A helical minibinder against Cell death in tomato 1

The surface covered by this 63-residue binder is a patch of beta strands and adjoining loops on Cell death in tomato 1, a protein from the Didymellaceae. Nothing here has been measured: the structures and the outcomes alike come from a predictive model.

Target sequence, which may be one domain of the protein: MRFTISSLVAAALALTHLATATPLSPRQEALKPFEVTATTYSAPNGRPGSYPWITIRANVTDPNSYTFTSGDTVGTVPAGISGLNCLAQWYPNEYAEGRSYPCDQAEKGHWVMQTLAGDEGSFFGSNFRLRFIHVVEPGQLIQEFRARVEGEALFKAGIDGTTSYSCAGSGSCGASLRNELKPLLVPVTRTV

Starting binder: QMTAEGFNMMFRLLHMLFRMLHKMIKKATSKKEKERLKKELQKAMEAEEELAYQYIEFLRRQQ

Here is the predicted structure of the unmutated complex.
Amino acid sequence: MRFTISSLVAAALALTHLATATPLSPRQEALKPFEVTATTYSAPNGRPGSYPWITIRANVTDPNSYTFTSGDTVGTVPAGISGLNCLAQWYPNEYAEGRSYPCDQAEKGHWVMQTLAGDEGSFFGSNFRLRFIHVVEPGQLIQEFRARVEGEALFKAGIDGTTSYSCAGSGSCGASLRNELKPLLVPVTRTV
Amino acid sequence: QMTAEGFNMMFRLLHMLFRMLHKMIKKATSKKEKERLKKELQKAMEAEEELAYQYIEFLRRQQ
């Protein structure tokens, strides 16, 4: 059986809304980096009865505040909105590169974490990237009152790396963002 | 309109597409074909990102 690649993408896109947003500021003010306070990776040893998923978990904060204006209507988003418990899970025989995972959210907007390949195209517990996406919405039902801000960081083990990676004698493996690097500052760009 | 089961099915379909595209990129022999496939992978990633937003809104309506 053969799926046309364009047909599957088109079906998925038909279920989503694509919106254009007005830029936040004509001056293109610089955005402060996202702040990542925790990142963990865990992989099971594969024994029967063990937890079956490879898991990446992260917490991220957007220290920026935002103001949206359309005519006489003003919407604001305060600084410090966090994406908590961003959770990626997959079975060890899967390859989760490119997936999008929701975070726990406050009341407005969206936080999503994407799992991406690390250096040299590798996607493994000691070498991966995470892209954090904050869709900023102040709550008004105004299409222009939306921004998409993204930041991407490398989580790699080693002397100059960002994580501590190790495996237990049982075969389970884990990694965490090194404490001396917390909060990890992740430069961001606004793409909408 | 969409149910939790519907979201789950759409995510599974996208994950199958991701796996196919990664395999095809690895097997491709020309730069032009690899670039074409990487563009398709990017489109699929954008689709899943939007699906994730819709899923978050769905969860908010549940509670």

The target's strands present G98, R99, S100, P102, H110, V112, Q114, I133, V135 and R148, and its loops add Y95, E97, Q105, K108, G109 and E137. From the binder's first helix, H15, F18 and H22 cover the stretch between target Y95 and R99. From its second, M45, E48, E49, Y53, I56, E57 and R60 run across the strands to the loop around target G109.

Each mutant is made from the parent, the best design up to that point, and compared with it. Replacements always refer to the binder. They arrive in pairs, so assigning an effect to either one is an inference.

1. F18M with E48K gives a large predicted loss. In the parent, the ring of F18 rests against target G98 and R99, and E48 lies against target S100. The mutant cannot be placed reliably on the target, so it has no new contacts to inspect. Methionine exchanges a flat ring for a flexible chain, while lysine brings positive charge near target R99. Either could be responsible, and the starting design remains the parent.

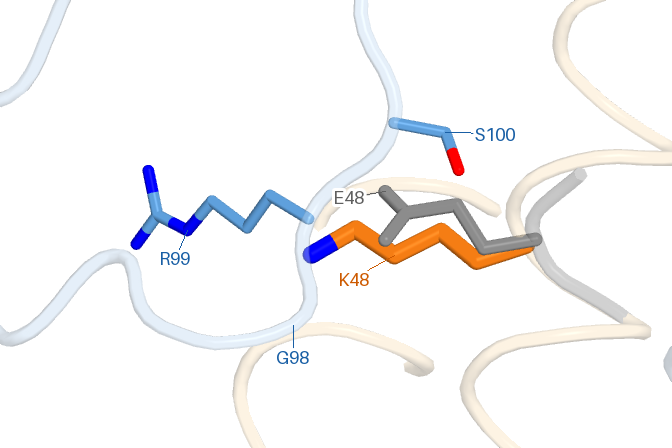
E48K overlaid on the parent's pose beside target G98, R99 and S100, with the old side chain gray, the new one orange and target residues blue. Throughout, dashed lines are the polar contacts of just the one model drawn; the text follows the consensus of the predictions, so the two can differ.

2. E40Q with E48K also produces a large predicted loss, and is discarded. Binder E40 has no lasting contact with the target, whereas E48 touches target S100. Again the model settles on no binding position. Since both mutants so far share K48, suspicion falls on the charge reversal near target R99, although neither tests it alone.

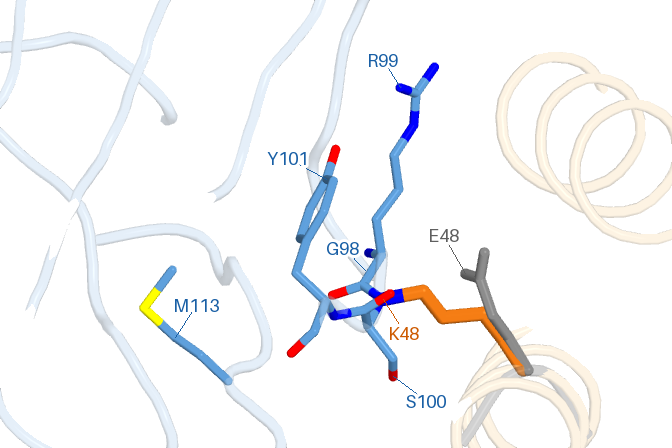
E48K overlaid on the parent's pose, with target G98, R99, S100, Y101 and M113.

3. For L14A with L51Y, the predicted loss is large, and the parent stands. Neither leucine makes a persistent contact with the target, yet the mutant has no dependable placement. The contacts do not explain this. Shrinking one hydrophobic side chain and enlarging another might disturb the way the binder's helices fit together, but that is conjecture.

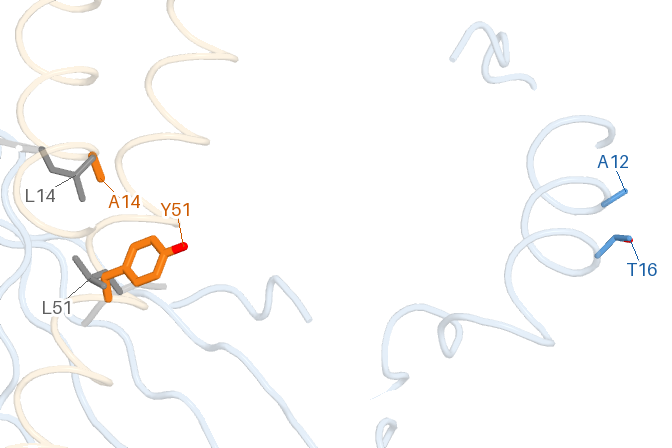
L14A and L51Y, shown with target A12 and T16.

4. K43R with E48W leads to a large predicted loss and is not kept. Binder K43 makes no regular contact with the target, and arginine preserves its charge. The more drastic change is at position 48, where a bulky indole replaces the acid beside target S100. The model cannot seat this mutant. Tryptophan is neutral, so if position 48 is the cause, repulsion from target R99 cannot be the whole story; removal of the acid is what the lysine and tryptophan replacements have in common.

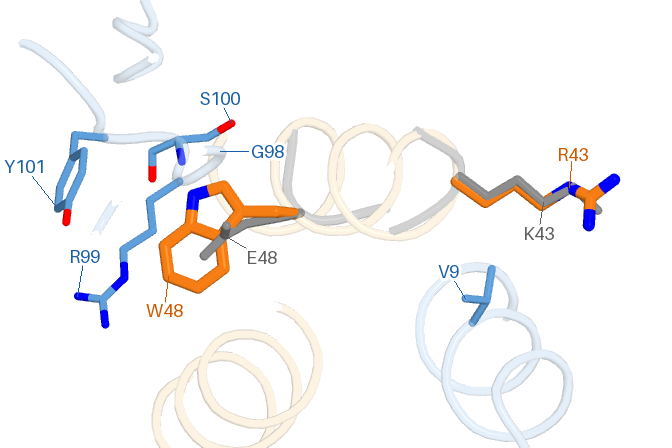
E48W and K43R overlaid on the parent's pose, with target V9, G98, R99, S100 and Y101.

5. H15N with M20R brings a predicted gain. Where H15 simply leaned on target R99, N15 forms hydrogen bonds with target E94 and R99. An amide can both donate and accept, which suits a spot with an acid and a base side by side. Position 20 has no stable target contact as either methionine or arginine. Elsewhere, binder R19 and K23 come to rest on target Y95, and binder E48 gains a salt bridge to target R99. The new contacts point to N15 as the likelier contributor, without excluding an indirect effect of R20. This mutant becomes the parent.

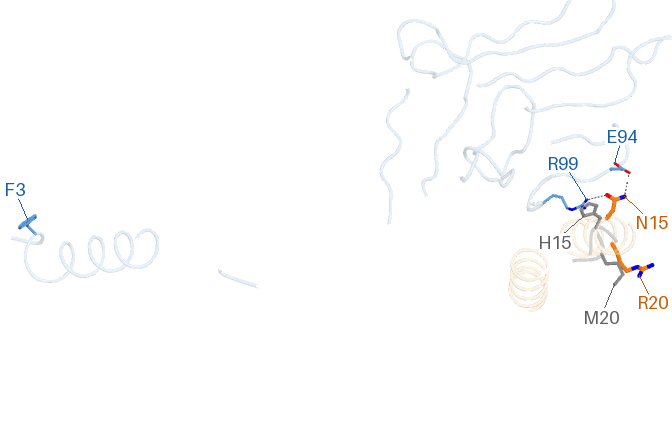
H15N and M20R, shown with target F3, E94 and R99.

6. A large predicted loss follows E48Q with I56L. In the new parent, E48 lies along target R99 and S100, pairing with the arginine's charge and hydrogen bonding to the serine's backbone. Binder I56 sits against target P102 and H110. Both replacements look mild, but no trustworthy complex emerges. Glutamine keeps the shape of glutamate and gives up the charge needed for a salt bridge; leucine keeps the volume of isoleucine and moves its branch point. Either charge or fit may matter here. The parent is unchanged.

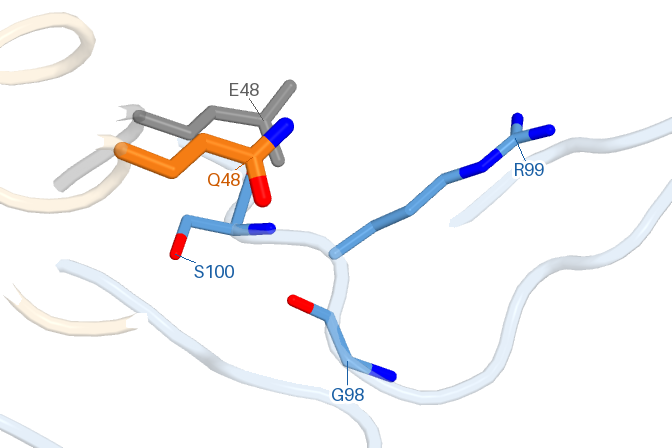
E48Q, shown with target G98, R99 and S100.

7. I56Q with L59Q results in a large predicted loss and is set aside. Binder L59 has no consistent target contact, so the direct change is at I56, where a polar amide replaces the hydrocarbon lying against the rings of target P102 and H110. The mutant's position on the target is unresolved. Taken with the leucine mutant, this suggests that the site may need the shape of isoleucine as well as its nonpolar character.

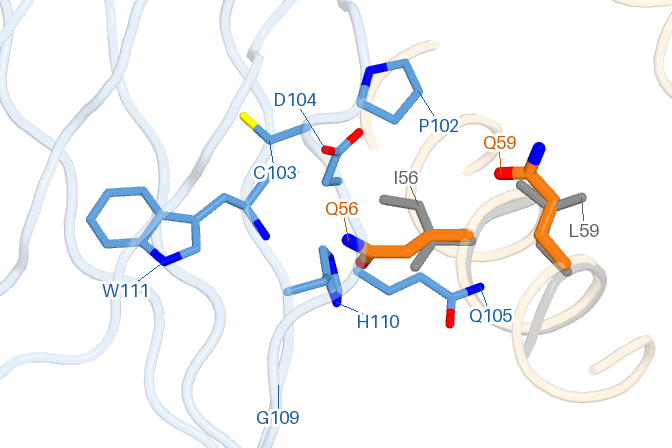
I56Q and L59Q overlaid on the parent's pose, with target P102, Q105, H110 and their neighbors.

8. E48D with E57P leaves the prediction essentially unchanged. Although shorter than glutamate, D48 retains the salt bridge to target R99 and the hydrogen bond to the backbone of target S100, giving up only the close packing against that serine. E57 lay near the like charge of target E137, while P57 makes no sustained target contact. The binder also shifts: its L17 reaches target I5 and its A52 settles against target S100 and V112, but its R60 loses hydrogen bonds to the backbone of target A106 and G109. Proline tends to distort helices, and any relief from repulsion may be offset by that cost. The parent is retained, but the result supports the idea that a carboxylate is what counts at position 48.

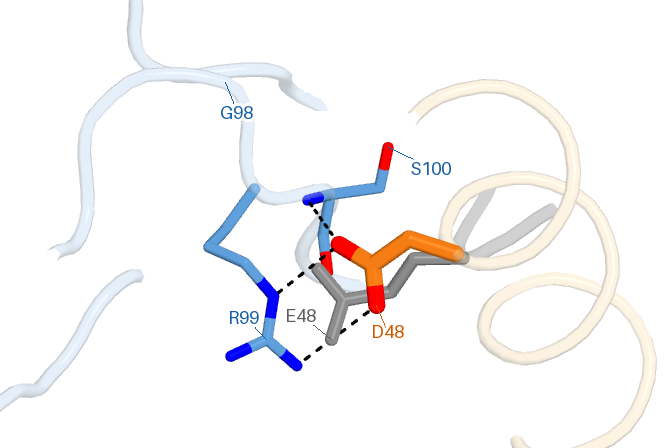
E48D beside target G98, R99 and S100, with the parent overlaid on the mutant's pose.

9. With F18D and I56A, the model predicts a large loss, so the parent stays. F18 covers target G98 and R99, and I56 covers target P102 and H110; the mutant finds no reliable seat. Glycine has no side chain and leaves a flat stretch of backbone that a ring can cover well, whereas aspartate is small and costly to shield from water. Alanine is probably too short to fill the place of isoleucine. Nonpolar contact is thus likely to be stripped from both helices at once.

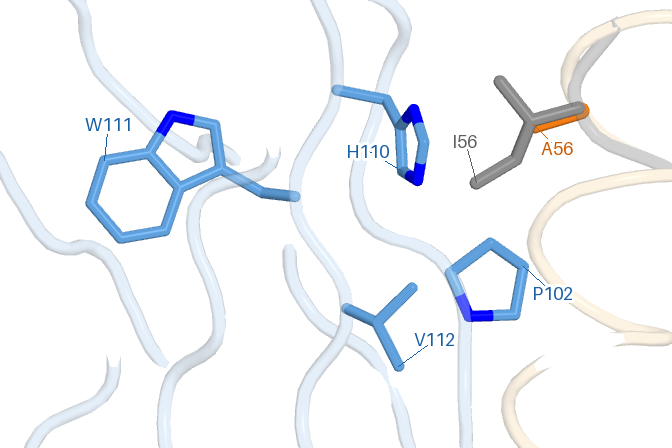
I56A overlaid on the parent's pose, with target P102, H110, W111 and V112.

10. N15E with F18T shows a large predicted loss and is dropped. The parent's hydrogen bonds from N15 to target E94 and R99, and its F18 contact with target G98 and R99, give way to an uncertain placement. Glutamate could pair with R99, but it would also face the negative charge of E94 and lacks the amide's donor. Threonine offers far less surface than phenylalanine. The two effects cannot be separated.

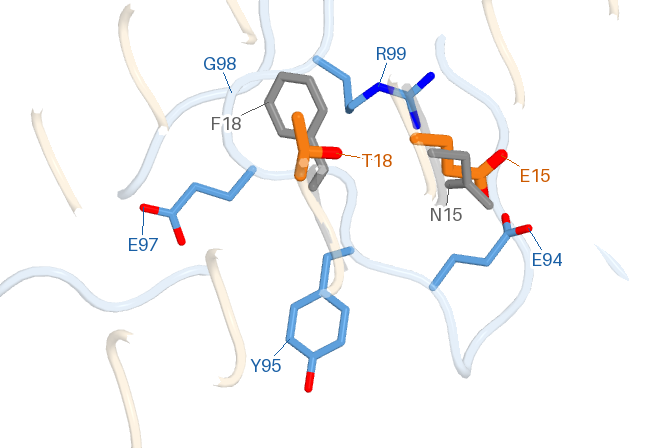
N15E and F18T overlaid on the parent's pose, with target E94, Y95, E97, G98 and R99.

11. The pair A52D and Y53F incurs a large predicted loss. In the parent, A52 only grazes target V112, and Y53 rests on target H110 and R146. No convincing complex is obtained for the mutant. Aspartate would put a charge next to a hydrophobic valine, which seems the harsher change, but phenylalanine removes the tyrosine hydroxyl and cannot be cleared of blame. Neither replacement is kept.

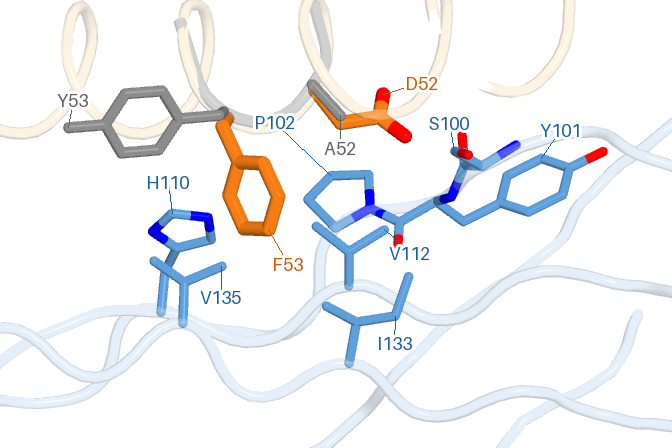
Y53F and A52D overlaid on the parent's pose, with target S100, P102, H110, V112, I133 and V135 among the residues drawn.

12. F18E with R60H registers a large predicted loss, leaving the parent in place. Binder R60 hydrogen bonds to the backbone of target A106 and G109, which the shorter histidine may be unable to reach. Glutamate removes the ring over target G98 and R99, and the mutant cannot be positioned with any certainty. Because mutant 8 loses those R60 bonds at no net cost, F18E is the stronger suspect. An acid near target R99 does not appear to be useful from just any position.

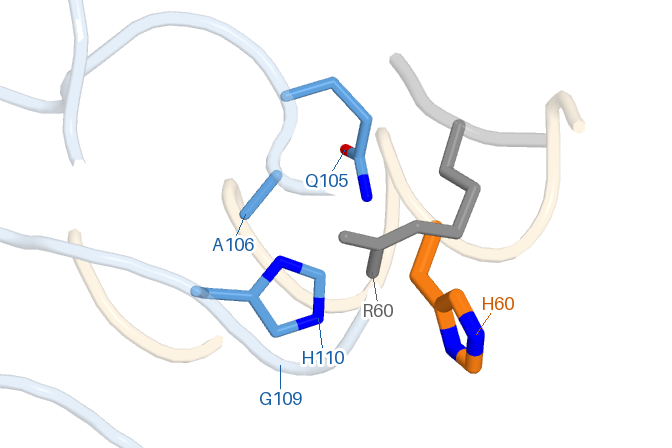
R60H, shown with target Q105, A106, G109 and H110.

13. N15K with E49S comes out as a large predicted loss and is not carried forward. Binder E49 hydrogen bonds to target Q114, lies against I133 and forms a salt bridge with R148. Serine has neither the length nor the charge to do the same. Lysine replaces the amide linking target E94 and R99 with a positive charge that suits the first and opposes the second. With no credible placement for the mutant, both explanations remain open.

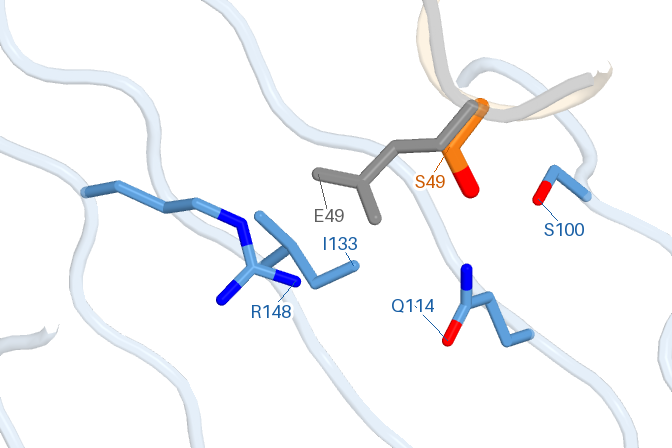
E49S overlaid on the parent's pose, with target S100, Q114, I133 and R148.

14. K23V with A52V yields a predicted gain. V23 keeps the contact that K23 made with target Y95, now through a compact nonpolar side chain. At position 52, the glancing contact of alanine with target V112 gives way to valine fitted against target S100 and P102. The added methyl groups plausibly fill spare room without burying a charge, as aspartate might in mutant 11. Position 52 shows the clearer change in contacts, though V23 may share the credit. This mutant becomes the parent.

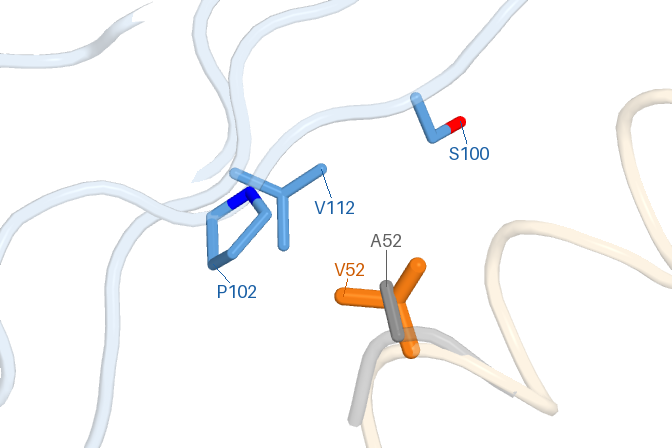
A52V, shown with target S100, P102 and V112.

15. E48Y with E49S suffers a large predicted loss, and the parent is kept. These replacements remove the acid that engages target R99 and the S100 backbone, along with the acid that engages target Q114, I133 and R148. The model gives no dependable arrangement for the complex. Tyrosine and serine can form hydrogen bonds but not salt bridges, so the result agrees with the earlier losses involving these positions.

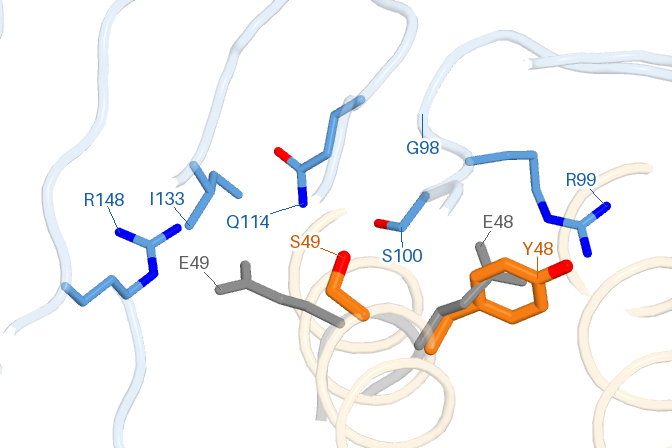
E48Y and E49S overlaid on the parent's pose, with target G98, R99, S100, Q114, I133 and R148.

The best design overall is mutant 14, which carries H15N, M20R, K23V and A52V. It is a predicted gain over the starting binder, and its interface is modelled with confidence.

Final binder: QMTAEGFNMMFRLLNMLFRRLHVMIKKATSKKEKERLKKELQKAMEAEEELVYQYIEFLRRQQ

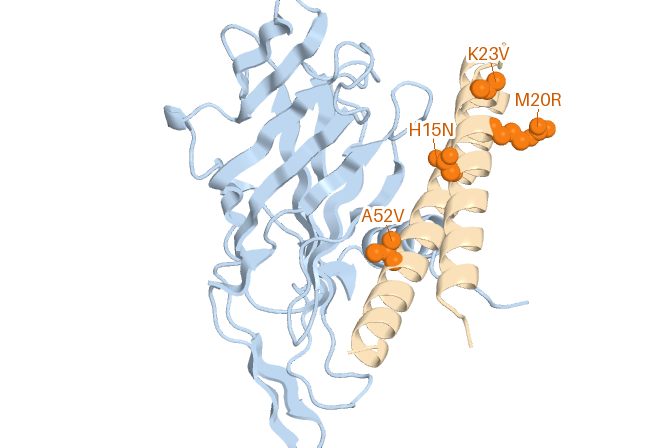
The whole final complex, with the target pale blue, the binder pale orange and the side chains that differ from the start as orange spheres.

The predictions favor a binder that meets this target's arginines with well-placed acids. The evidence is strongest at binder position 48, facing target R99 and the S100 backbone: glutamate or aspartate is accommodated, while every mutant with lysine, glutamine, tryptophan or tyrosine there shows a large loss. Glutamate is also favored at 49, reaching target Q114 and R148, although serine is the only alternative tried. At 15, the preference is for a neutral amide, which in the final model keeps its hydrogen bond to target R99.

Around these polar contacts, the predictions favor close nonpolar fit: phenylalanine at 18 over target G98 and R99, valine at 52 against S100 and P102, and isoleucine at 56 against P102, Q105 and H110. Binder Y53 covers target H110, V112 and V135, binder R19, H22 and V23 gather around target Y95, and binder R60 reaches the backbone of target A106 and G109, though the need for each is less well established. The changes to avoid, with the caution that none is tested alone, are removing the acids at 48 and 49, replacing F18 or I56, and putting a charge at 15 or 52. Even the binder's leucines at 14 and 51, which lack lasting target contacts, should not be assumed free to change.